User: The target is a bacterial DGC domain protein: MKDCQDKLLVYACSGCSSAAQTANNIALKMDREDVAEMSCIAGVGGDVKPLVKTATSGRPIIAIDGCPLHCAKHCLARHDVSPEWHVDLSTYAIKKQKGVDPDPEEVDRTYTLLIREMPKQMND

The starting nanobody, numbered sequentially along its chain, is: QLQLVESGGGLVQAGGSLRLSCTASGSIGLAGWFRQGPGKEREFVAVIIWATANAYYVDSVKGRFTISRDNAKNTLYLQMNSLKSEDTAVYYCAALHRRNGKKLYWGKGTRVTVSS

Folding the sequences together gives this model.
């Protein structure tokens, strides 16, 4: 029997602001670097059965929100899912700006901080 | 299950160099080095993403320490150059399993003493 709770899932909030897109870009980078598997938060929020099944699978979850509205966390909570680590980018001094693309250097810097913290945040 | 065995610690004079090794018995996702100096809390030193070899450091060691890995030998390294007395500590290898990122595994540590 293969452990079905193996690889980390990462979800990021969705939206047009620079902070929301920073969250998305960080999650995508985690996926591309094989640190976590990014799954679709819109499918969880929209109750799309296969995506809800992934979210409720018992796999450990990192949820990244761009602002204190915590949309990704709330989408998961609709299905009684709590992430192992919830990241709110507003606590990392990332400003929410409409009509502005994410700053790639800010994305990389924030990703660096999260990678450094991950061993401590992903408890035994 | 992930087992980690460190080696390479020892006594070295300030300005000198030392290379630590950590051999793993399992699949690594993220691995790094932490250290605990006398009377201090254990602190982050460096971390490497196993798949890409991208590395990240605490500011106090940037330019002096290099974390690397050998995928074929499943071994993590820390090259420590220009050592200072404040680098004296027990150095610990730590890793997250590639498939089970929830559990952090630790080695038993290797002592580095930098004499002035």
């Amino acid at each position: 029997m293969k452990d079905c709770q193996d690889k980390l899932l990462v979800y990021a909030c969705s939206g047009c602001s620079s902070a929301a897109q920073t969250a998305n870009n960080i999650a995508l980078k985690m996926d591309r670097e094989d640190v976590a598997e990014m799954s679709c938060i819109a499918g969880v929020g929209g109750d799309v059965k296969p995506l809800v099944k992934t979210a409720t699978s018992g796999r450990p979850i990192i949820a990244i929100d761009g602002c204190p509205l915590h949309c990704a966390k709330h989408c998961l909570a609709r299905h009684d899912v709590s992430p192992e680590w919830h990241v709110d980018l507003s606590t990392y001094a990332i400003k929410k700006q409409k009509g502005v693309d994410p700053d790639p250097e800010e994305v990389d810097r924030t990703y660096t901080l999260l990678i450094r913290e991950m061993p401590k945040q992903m408890n035994d | 299950q992930l087992q980690l065995v460190e080696s390479g610690g020892g006594l070295v004079q300030a300005g000198g160099s030392l290379r630590l090794s950590c051999t793993a018995s399992g699949s690594i996702g993220l691995a790094g080095w932490f250290r605990q100096g006398p009377g201090k809390e254990r602190e982050f030193v460096a971390v490497i993403i196993w798949a890409t070899a991208n590395a990240y450091y605490v500011d106090s060691v940037k330019g002096r320490f290099t974390i690397s890995r050998d995928n074929a030998k499943n071994t993590l390294y820390l090259q420590m150059n220009s050592l200072k007395s404040e680098d004296t500590a027990v150095y610990y290898c730590a890793a997250l399993h590639r498939r089970n990122g929830k559990k952090l595994y630790w080695g038993k540590g290797t002592r580095v003493t930098v004499s002035s």

Model: All structures and changes in binding described here are computed, not measured.

User: What does T52Y/N100K do to the nanobody?

Model: Binder T52 rests on target E33, and binder N100 grazes target D6. The pair is predicted to be deleterious, so the starting design remains the template, the best so far. No reliable pose emerges to show which mutation is responsible.

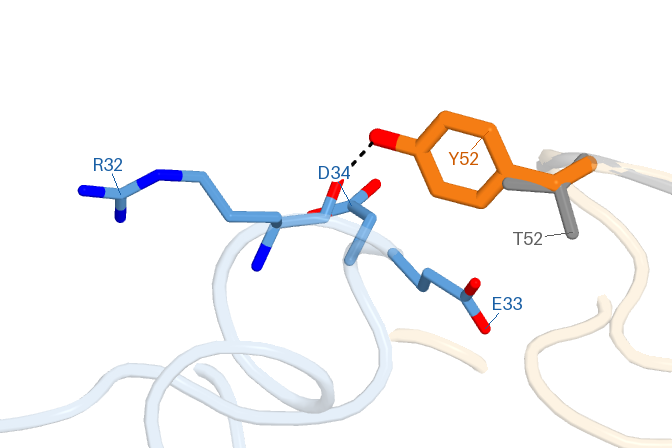
T52Y is shown by target R32, E33 and D34, with the old side chain gray, the new one orange and target residues blue. Each close-up shows one of several predicted models, with close polar atoms joined by dashes; the description keeps to bonds found in a majority of the models.

User: What about K102S alone?

Model: K102 lies against target P60 and forms a salt bridge with target E84. Computed binding goes down. The variant cannot be placed with confidence, but a short, neutral serine probably lacks the reach and charge for those contacts.

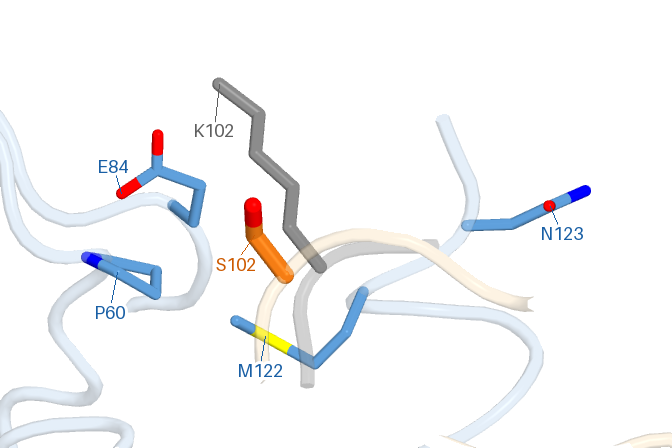
K102S is shown near target P60 and E84.

User: And N100R/K103H?

Model: N100 skims target D6, while K103 leans on target D124. The change is predicted to be neutral, and the template stays. R100 settles against D6 and H103 has no lasting contact, so either both contacts matter little or the changes cancel.

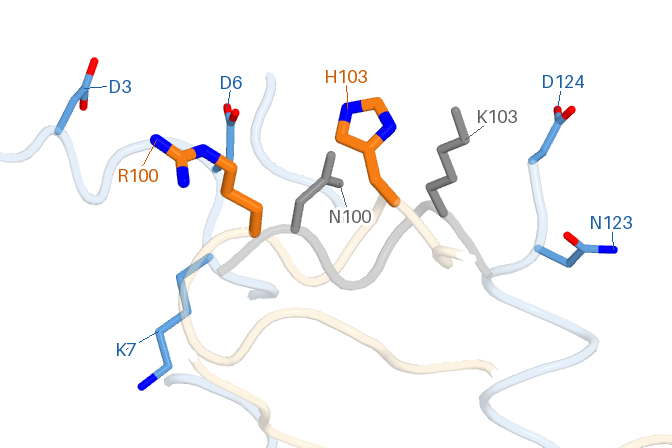
N100R/K103H appears with target D6, K7 and D124.

User: How does I49H/K103Y fare?

Model: I49 nestles among target E33, V35, Y111 and I115, and K103 meets target D124. The variant scores below the template and has no dependable pose. Since K103 appears replaceable in the previous trial, the likelier cause is polar histidine in a largely hydrophobic patch.

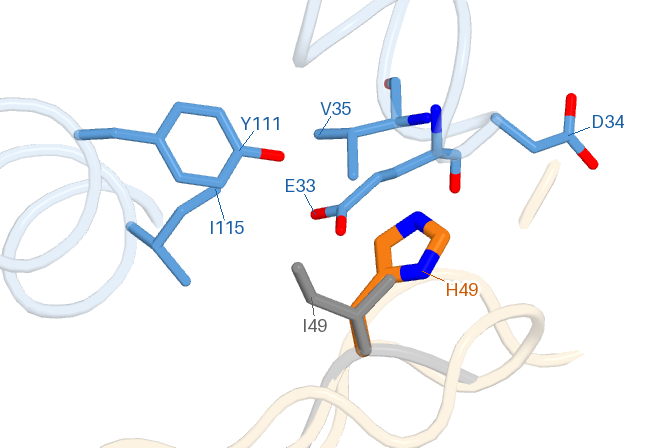
I49H is overlaid on the template's pose among target E33, V35, Y111 and I115.

User: What happens with V47L/I49V?

Model: V47 contacts target I115 and R116, next to the patch that holds binder I49. Predicted affinity is lower, and the binding mode is uncertain. Both mutations keep hydrophobic character, which suggests that size and shape also matter against this helix.

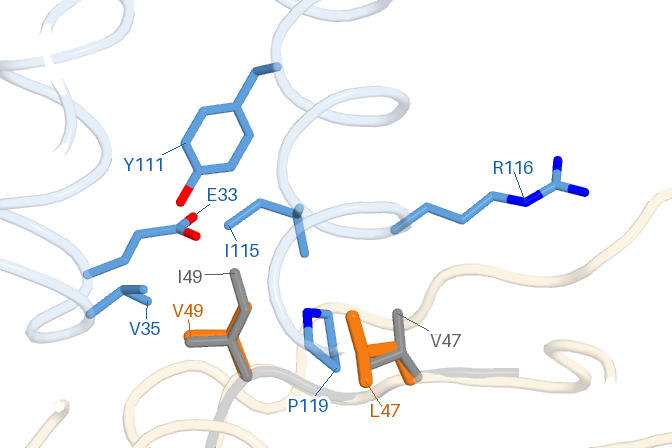
V47L/I49V is shown with target V35, Y111, I115 and R116.

User: What about G101F/K102V?

Model: G101 brushes target D6, L8 and M122, and K102 engages target P60 and E84. Computed binding goes down, with no clear pose. Valine cannot make the lysine's salt bridge, and a phenyl ring may crowd the loop, so either mutation could be responsible.

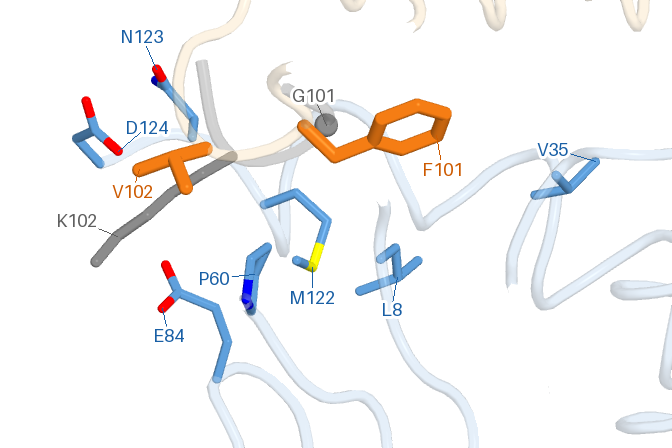
G101F/K102V is drawn with target L8, P60, E84 and M122.

User: And I49N/N100Y?

Model: I49 sits against target E33, V35, Y111 and I115, whereas N100 hardly reaches target D6. The pair is predicted to destabilize the complex. No trustworthy pose results, though asparagine would plausibly cover the nonpolar side chains poorly.

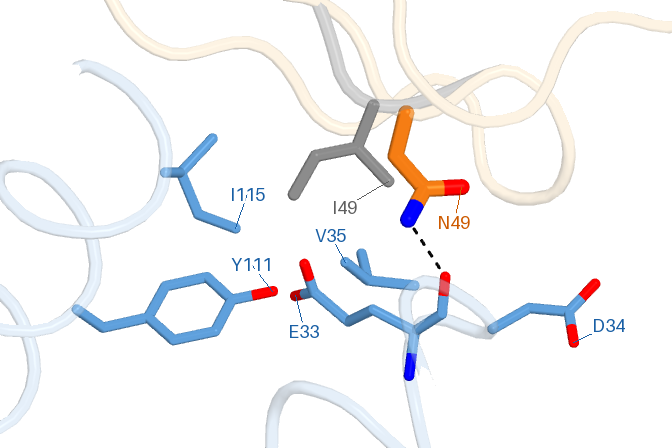
I49N appears among target E33, V35, Y111 and I115.

User: What is the effect of A51D/L96V?

Model: A51 lies at the edge of target E33 and D34, and L96 rests on target M118. This variant scores below the template, and its placement is unresolved. Aspartate may be repelled by the two acidic residues, while valine may fall short of M118.

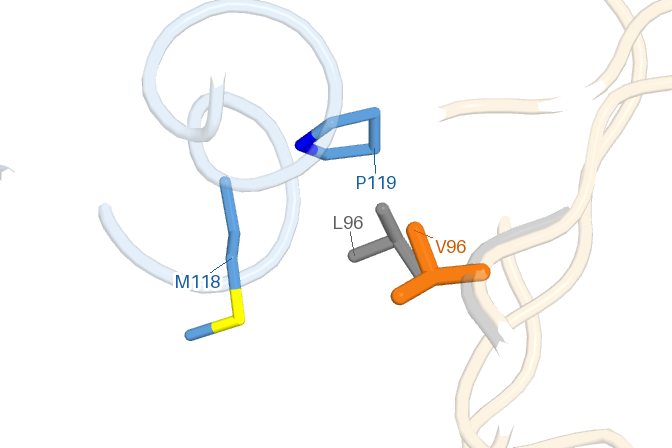
L96V is overlaid on the template's pose beside target M118 and P119.

User: What does R99N do?

Model: R99 shares a backbone hydrogen bond with target K7. The mutation is predicted to be beneficial, and this variant becomes the template. N99 keeps that bond, adds another to the backbone of target D6 and touches target C4. Binder G101 also gains a backbone bond to D6, and binder K102 comes against D6, although binder L30 loses target I115. The smaller, uncharged side chain probably lets the two loops lie closer together.

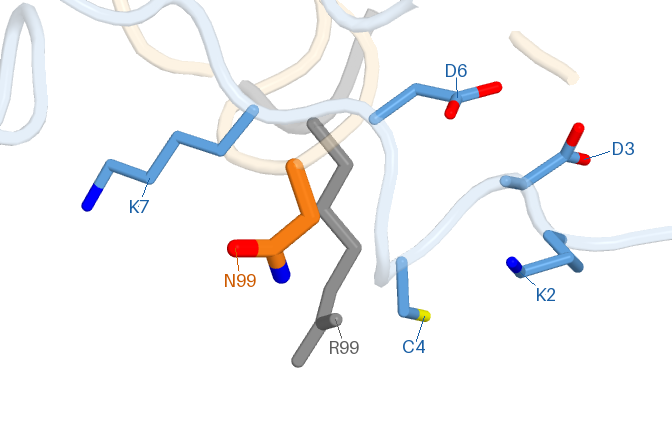
R99N is shown alongside target C4, D6 and K7.

User: How about V47I/L104M?

Model: In this template V47 only skims target I115, R116 and P119, and L104 meets target P119 and N123. Predicted affinity is essentially unchanged, so neither mutation is kept. I47 reaches I115 and P119, and M104 retains both partners while adding a backbone hydrogen bond to N123. These gains may be offset as binder L30 loses target M118 and P119 and binder I49 loses target Y111.

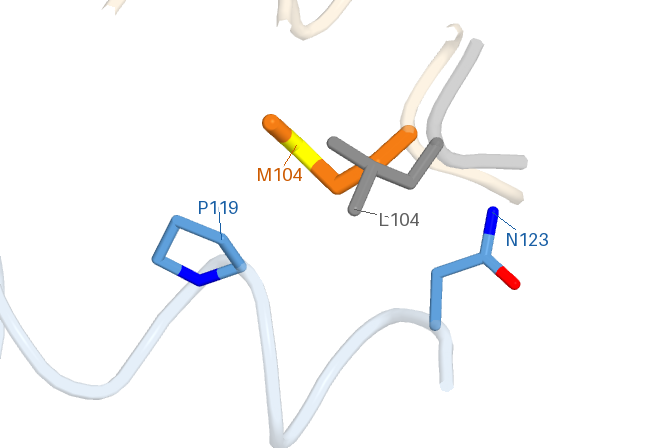
L104M appears next to target P119 and N123.

User: What happens with R98L/N99L?

Model: R98 forms a salt bridge with target D34, close to the like charge of target K7. N99 touches target C4 and bonds to the backbone at D6 and K7. Computed binding goes down sharply, and no convincing pose remains. Leucine cannot replace the salt bridge, and two hydrophobic side chains probably suit this charged surface poorly.

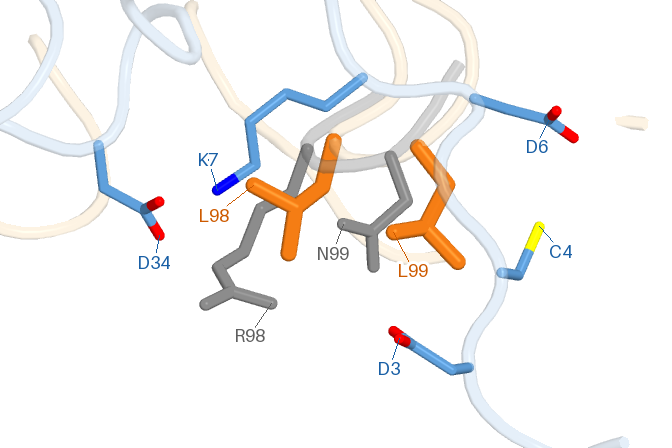
R98L/N99L is shown with target C4, D6, K7 and D34.

User: And L30N/Y56F?

Model: L30 lies on target M118 and P119, and Y56 on target T112 and I115. The pair is predicted to be strongly deleterious, leaving no reliable structure to inspect. A polar amide facing methionine and proline is a plausible cost, though losing the tyrosine hydroxyl may contribute.

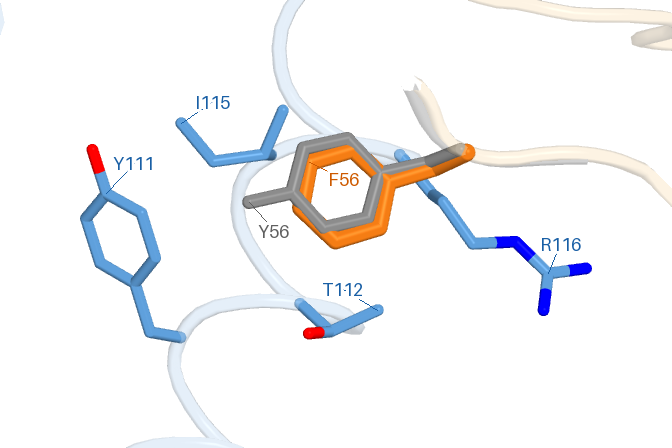
Y56F is overlaid on the template's pose near target Y111, T112, I115 and R116.

User: How does G29A/A51K fare?

Model: G29 has no consistent partner, and A51 just grazes target E33 and D34. Predicted affinity is higher, and both mutations join R99N in the template. K51 lies against E33 and hydrogen bonds to the backbone of target R32, while A29 lightly touches target D34 and V35. Binder V47 gains target I115, and binder R98 moves away from target K7, but binder L96 and N100 lose target M118 and D6, respectively. A positive charge likely suits this acidic patch, consistent with the A51D trial, although neither trial isolates position 51.

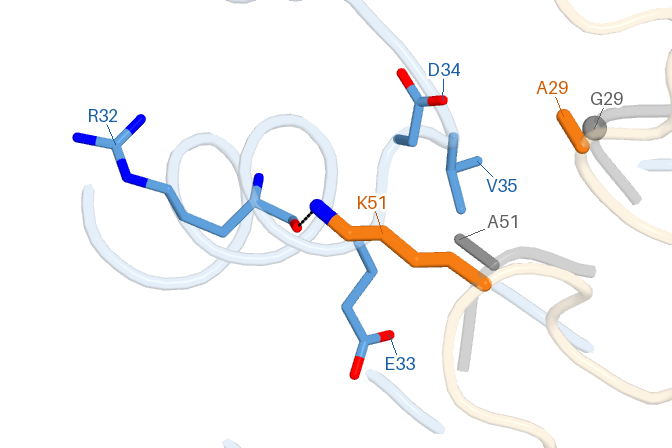
G29A/A51K is drawn with target R32, E33, D34 and V35.

User: What about L30W/N99S?

Model: L30 contacts target M118 and P119, and N99 touches target D3 and C4 while bonding to the backbone of D6. The variant scores level with the template, which stays. W30 spreads over target V35, I115 and M118, but binder I49 and Y56 both lose I115, so the large ring seems to trade contacts. S99 keeps C4 and makes a backbone bond with target K7, suggesting that another small polar residue can serve here.

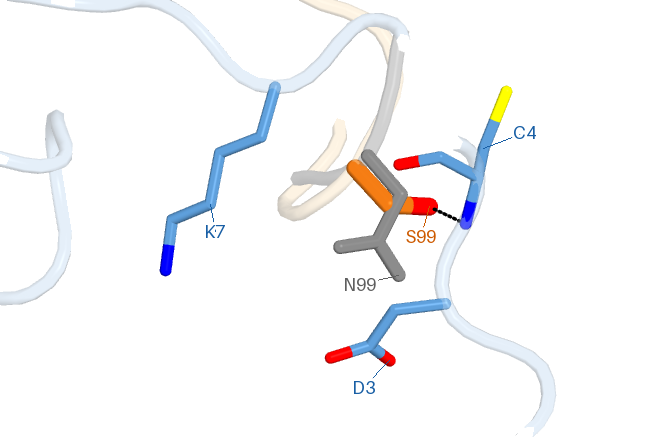
N99S is shown beside target D3, C4 and K7.

User: And L30Y/L104I?

Model: L30 rests on target M118 and P119, and L104 on target P119 and N123. Computed binding hardly moves, and the template is unchanged. Y30 meets target V35 and M118, I104 keeps only P119, and binder Y56 loses target I115. Position 30 appears to accept aromatic rings without a clear advantage.

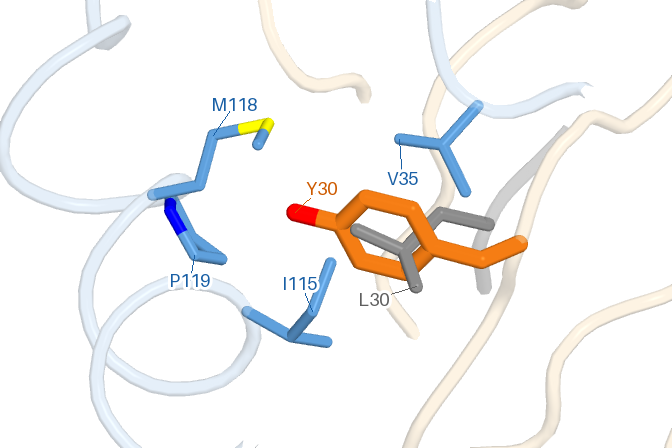
L30Y appears among target V35, I115, M118 and P119.

User: What does Y56E/G101E do?

Model: Y56 covers target T112, I115 and R116, and G101 makes a backbone hydrogen bond with target D6. These mutations are predicted to destabilize the complex severely, and the pose is undetermined. Glutamate at 56 removes a ring from the helix face. At 101 it may both restrict the loop and repel D6.

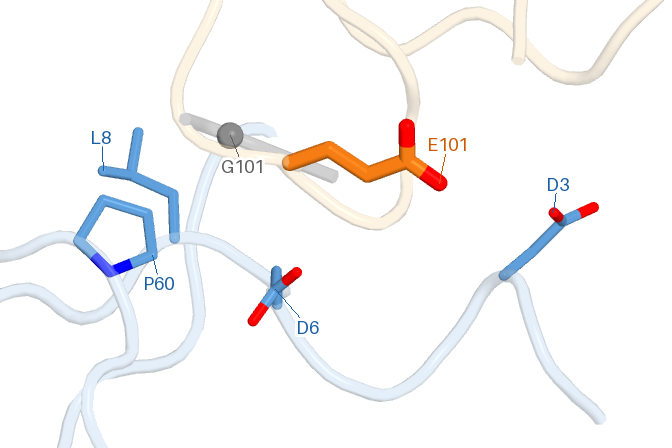
G101E is overlaid on the template's pose near target D3, D6, L8 and P60.

User: How about Y56F/K102V?

Model: Y56 lies across target T112, I115 and R116. K102 now touches target P60, forms a salt bridge with target D6 and hydrogen bonds to the backbone of target G58. Predicted affinity is lower. F56 keeps the tyrosine's partners, whereas V102 retains only P60. Binder V47 also loses target I115, and binder N99 loses target D3. The missing lysine is the likelier cause, in line with K102S.

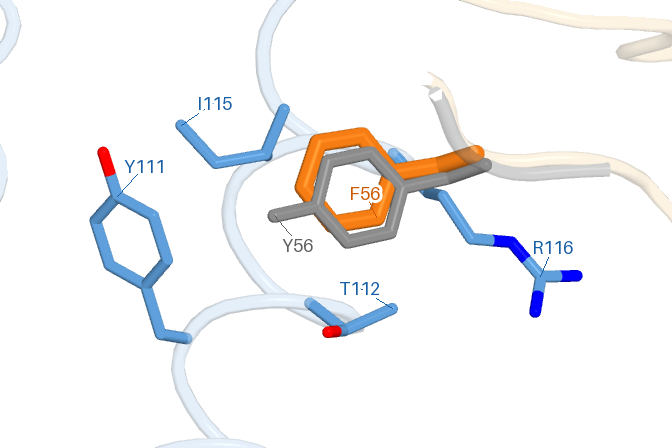
Y56F is shown against target Y111, T112, I115 and R116.

User: What is the effect of T52V/L104Y?

Model: T52 touches target E33, and L104 touches target P119 and N123. The pair is predicted to stabilize the complex, and both enter the template. V52 stays on E33, while Y104 covers target M118 and P119. Binder L30 shifts from P119 to target I115, which binder I49 and Y56 lose, and binder R98 again approaches target K7. The broad ring may fit this end of the helix well, but the contacts are mixed and V52 could share the credit.

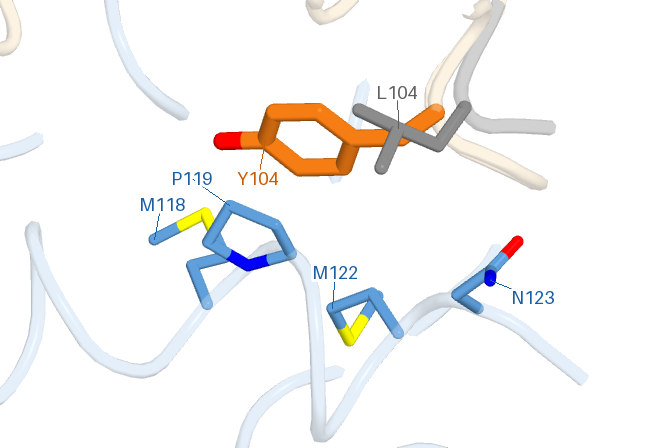
L104Y is drawn with target M118, P119, M122 and N123.

User: And L96K/R98K?

Model: L96 lightly brushes target L8, V35 and M118, and R98 lies against target D34 in a salt bridge, near target K7. The variant scores far below the template. K96 contacts M118, and K98 keeps the salt bridge but not the close packing. A charge in nonpolar surroundings may be costly, though the contacts alone do not explain so large a drop.

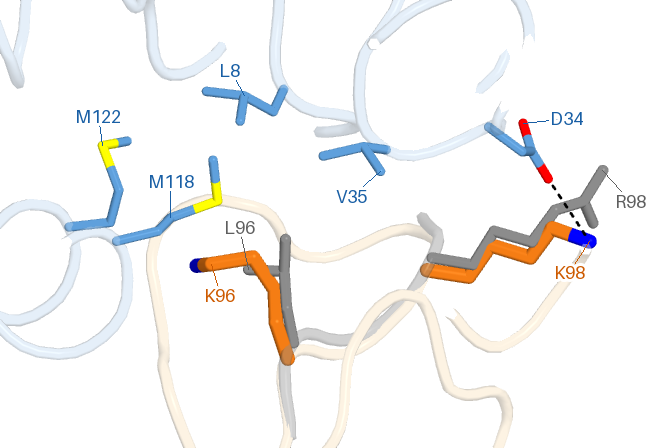
L96K/R98K appears with target L8, D34, V35 and M118.

User: Which design is best overall?

Model: The G29A/A51K/T52V/R99N/L104Y variant has far higher predicted affinity than the start, with moderate confidence in its modelled interface. Its sequence is: QLQLVESGGGLVQAGGSLRLSCTASGSIALAGWFRQGPGKEREFVAVIIWKVANAYYVDSVKGRFTISRDNAKNTLYLQMNSLKSEDTAVYYCAALHRNNGKKYYWGKGTRVTVSS

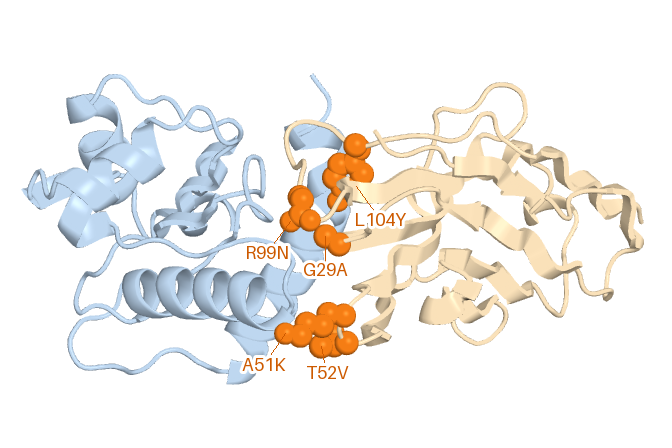
The whole complex is shown with the target pale blue, the binder pale orange and the side chains that differ from the start as orange spheres.

User: What does this target want from a binder?

Model: The predictions favor hydrophobic or aromatic side chains along the target helix from Y111 to P119, supplied by binder L30, F34, F44, V47, I49, Y56 and Y104. Position 30 seems to tolerate larger rings, while every variant replacing I49 scores lower, though always with a second mutation. F34 and F44 are untested.

Around that core, they favor positive charge: binder K51 and R98 by target E33 and D34, and binder K102 by target D6 and P60. A small polar residue at binder position 99, with glycine at 101, appears to help backbone pairing around target D6.

They disfavor polar or charged replacements at binder positions 30, 49 and 96, acidic residues at 51, 56 and 101, and the loss of R98 or K102. Only R99N and K102S are examined alone, so the other preferences are inferred from paired mutations.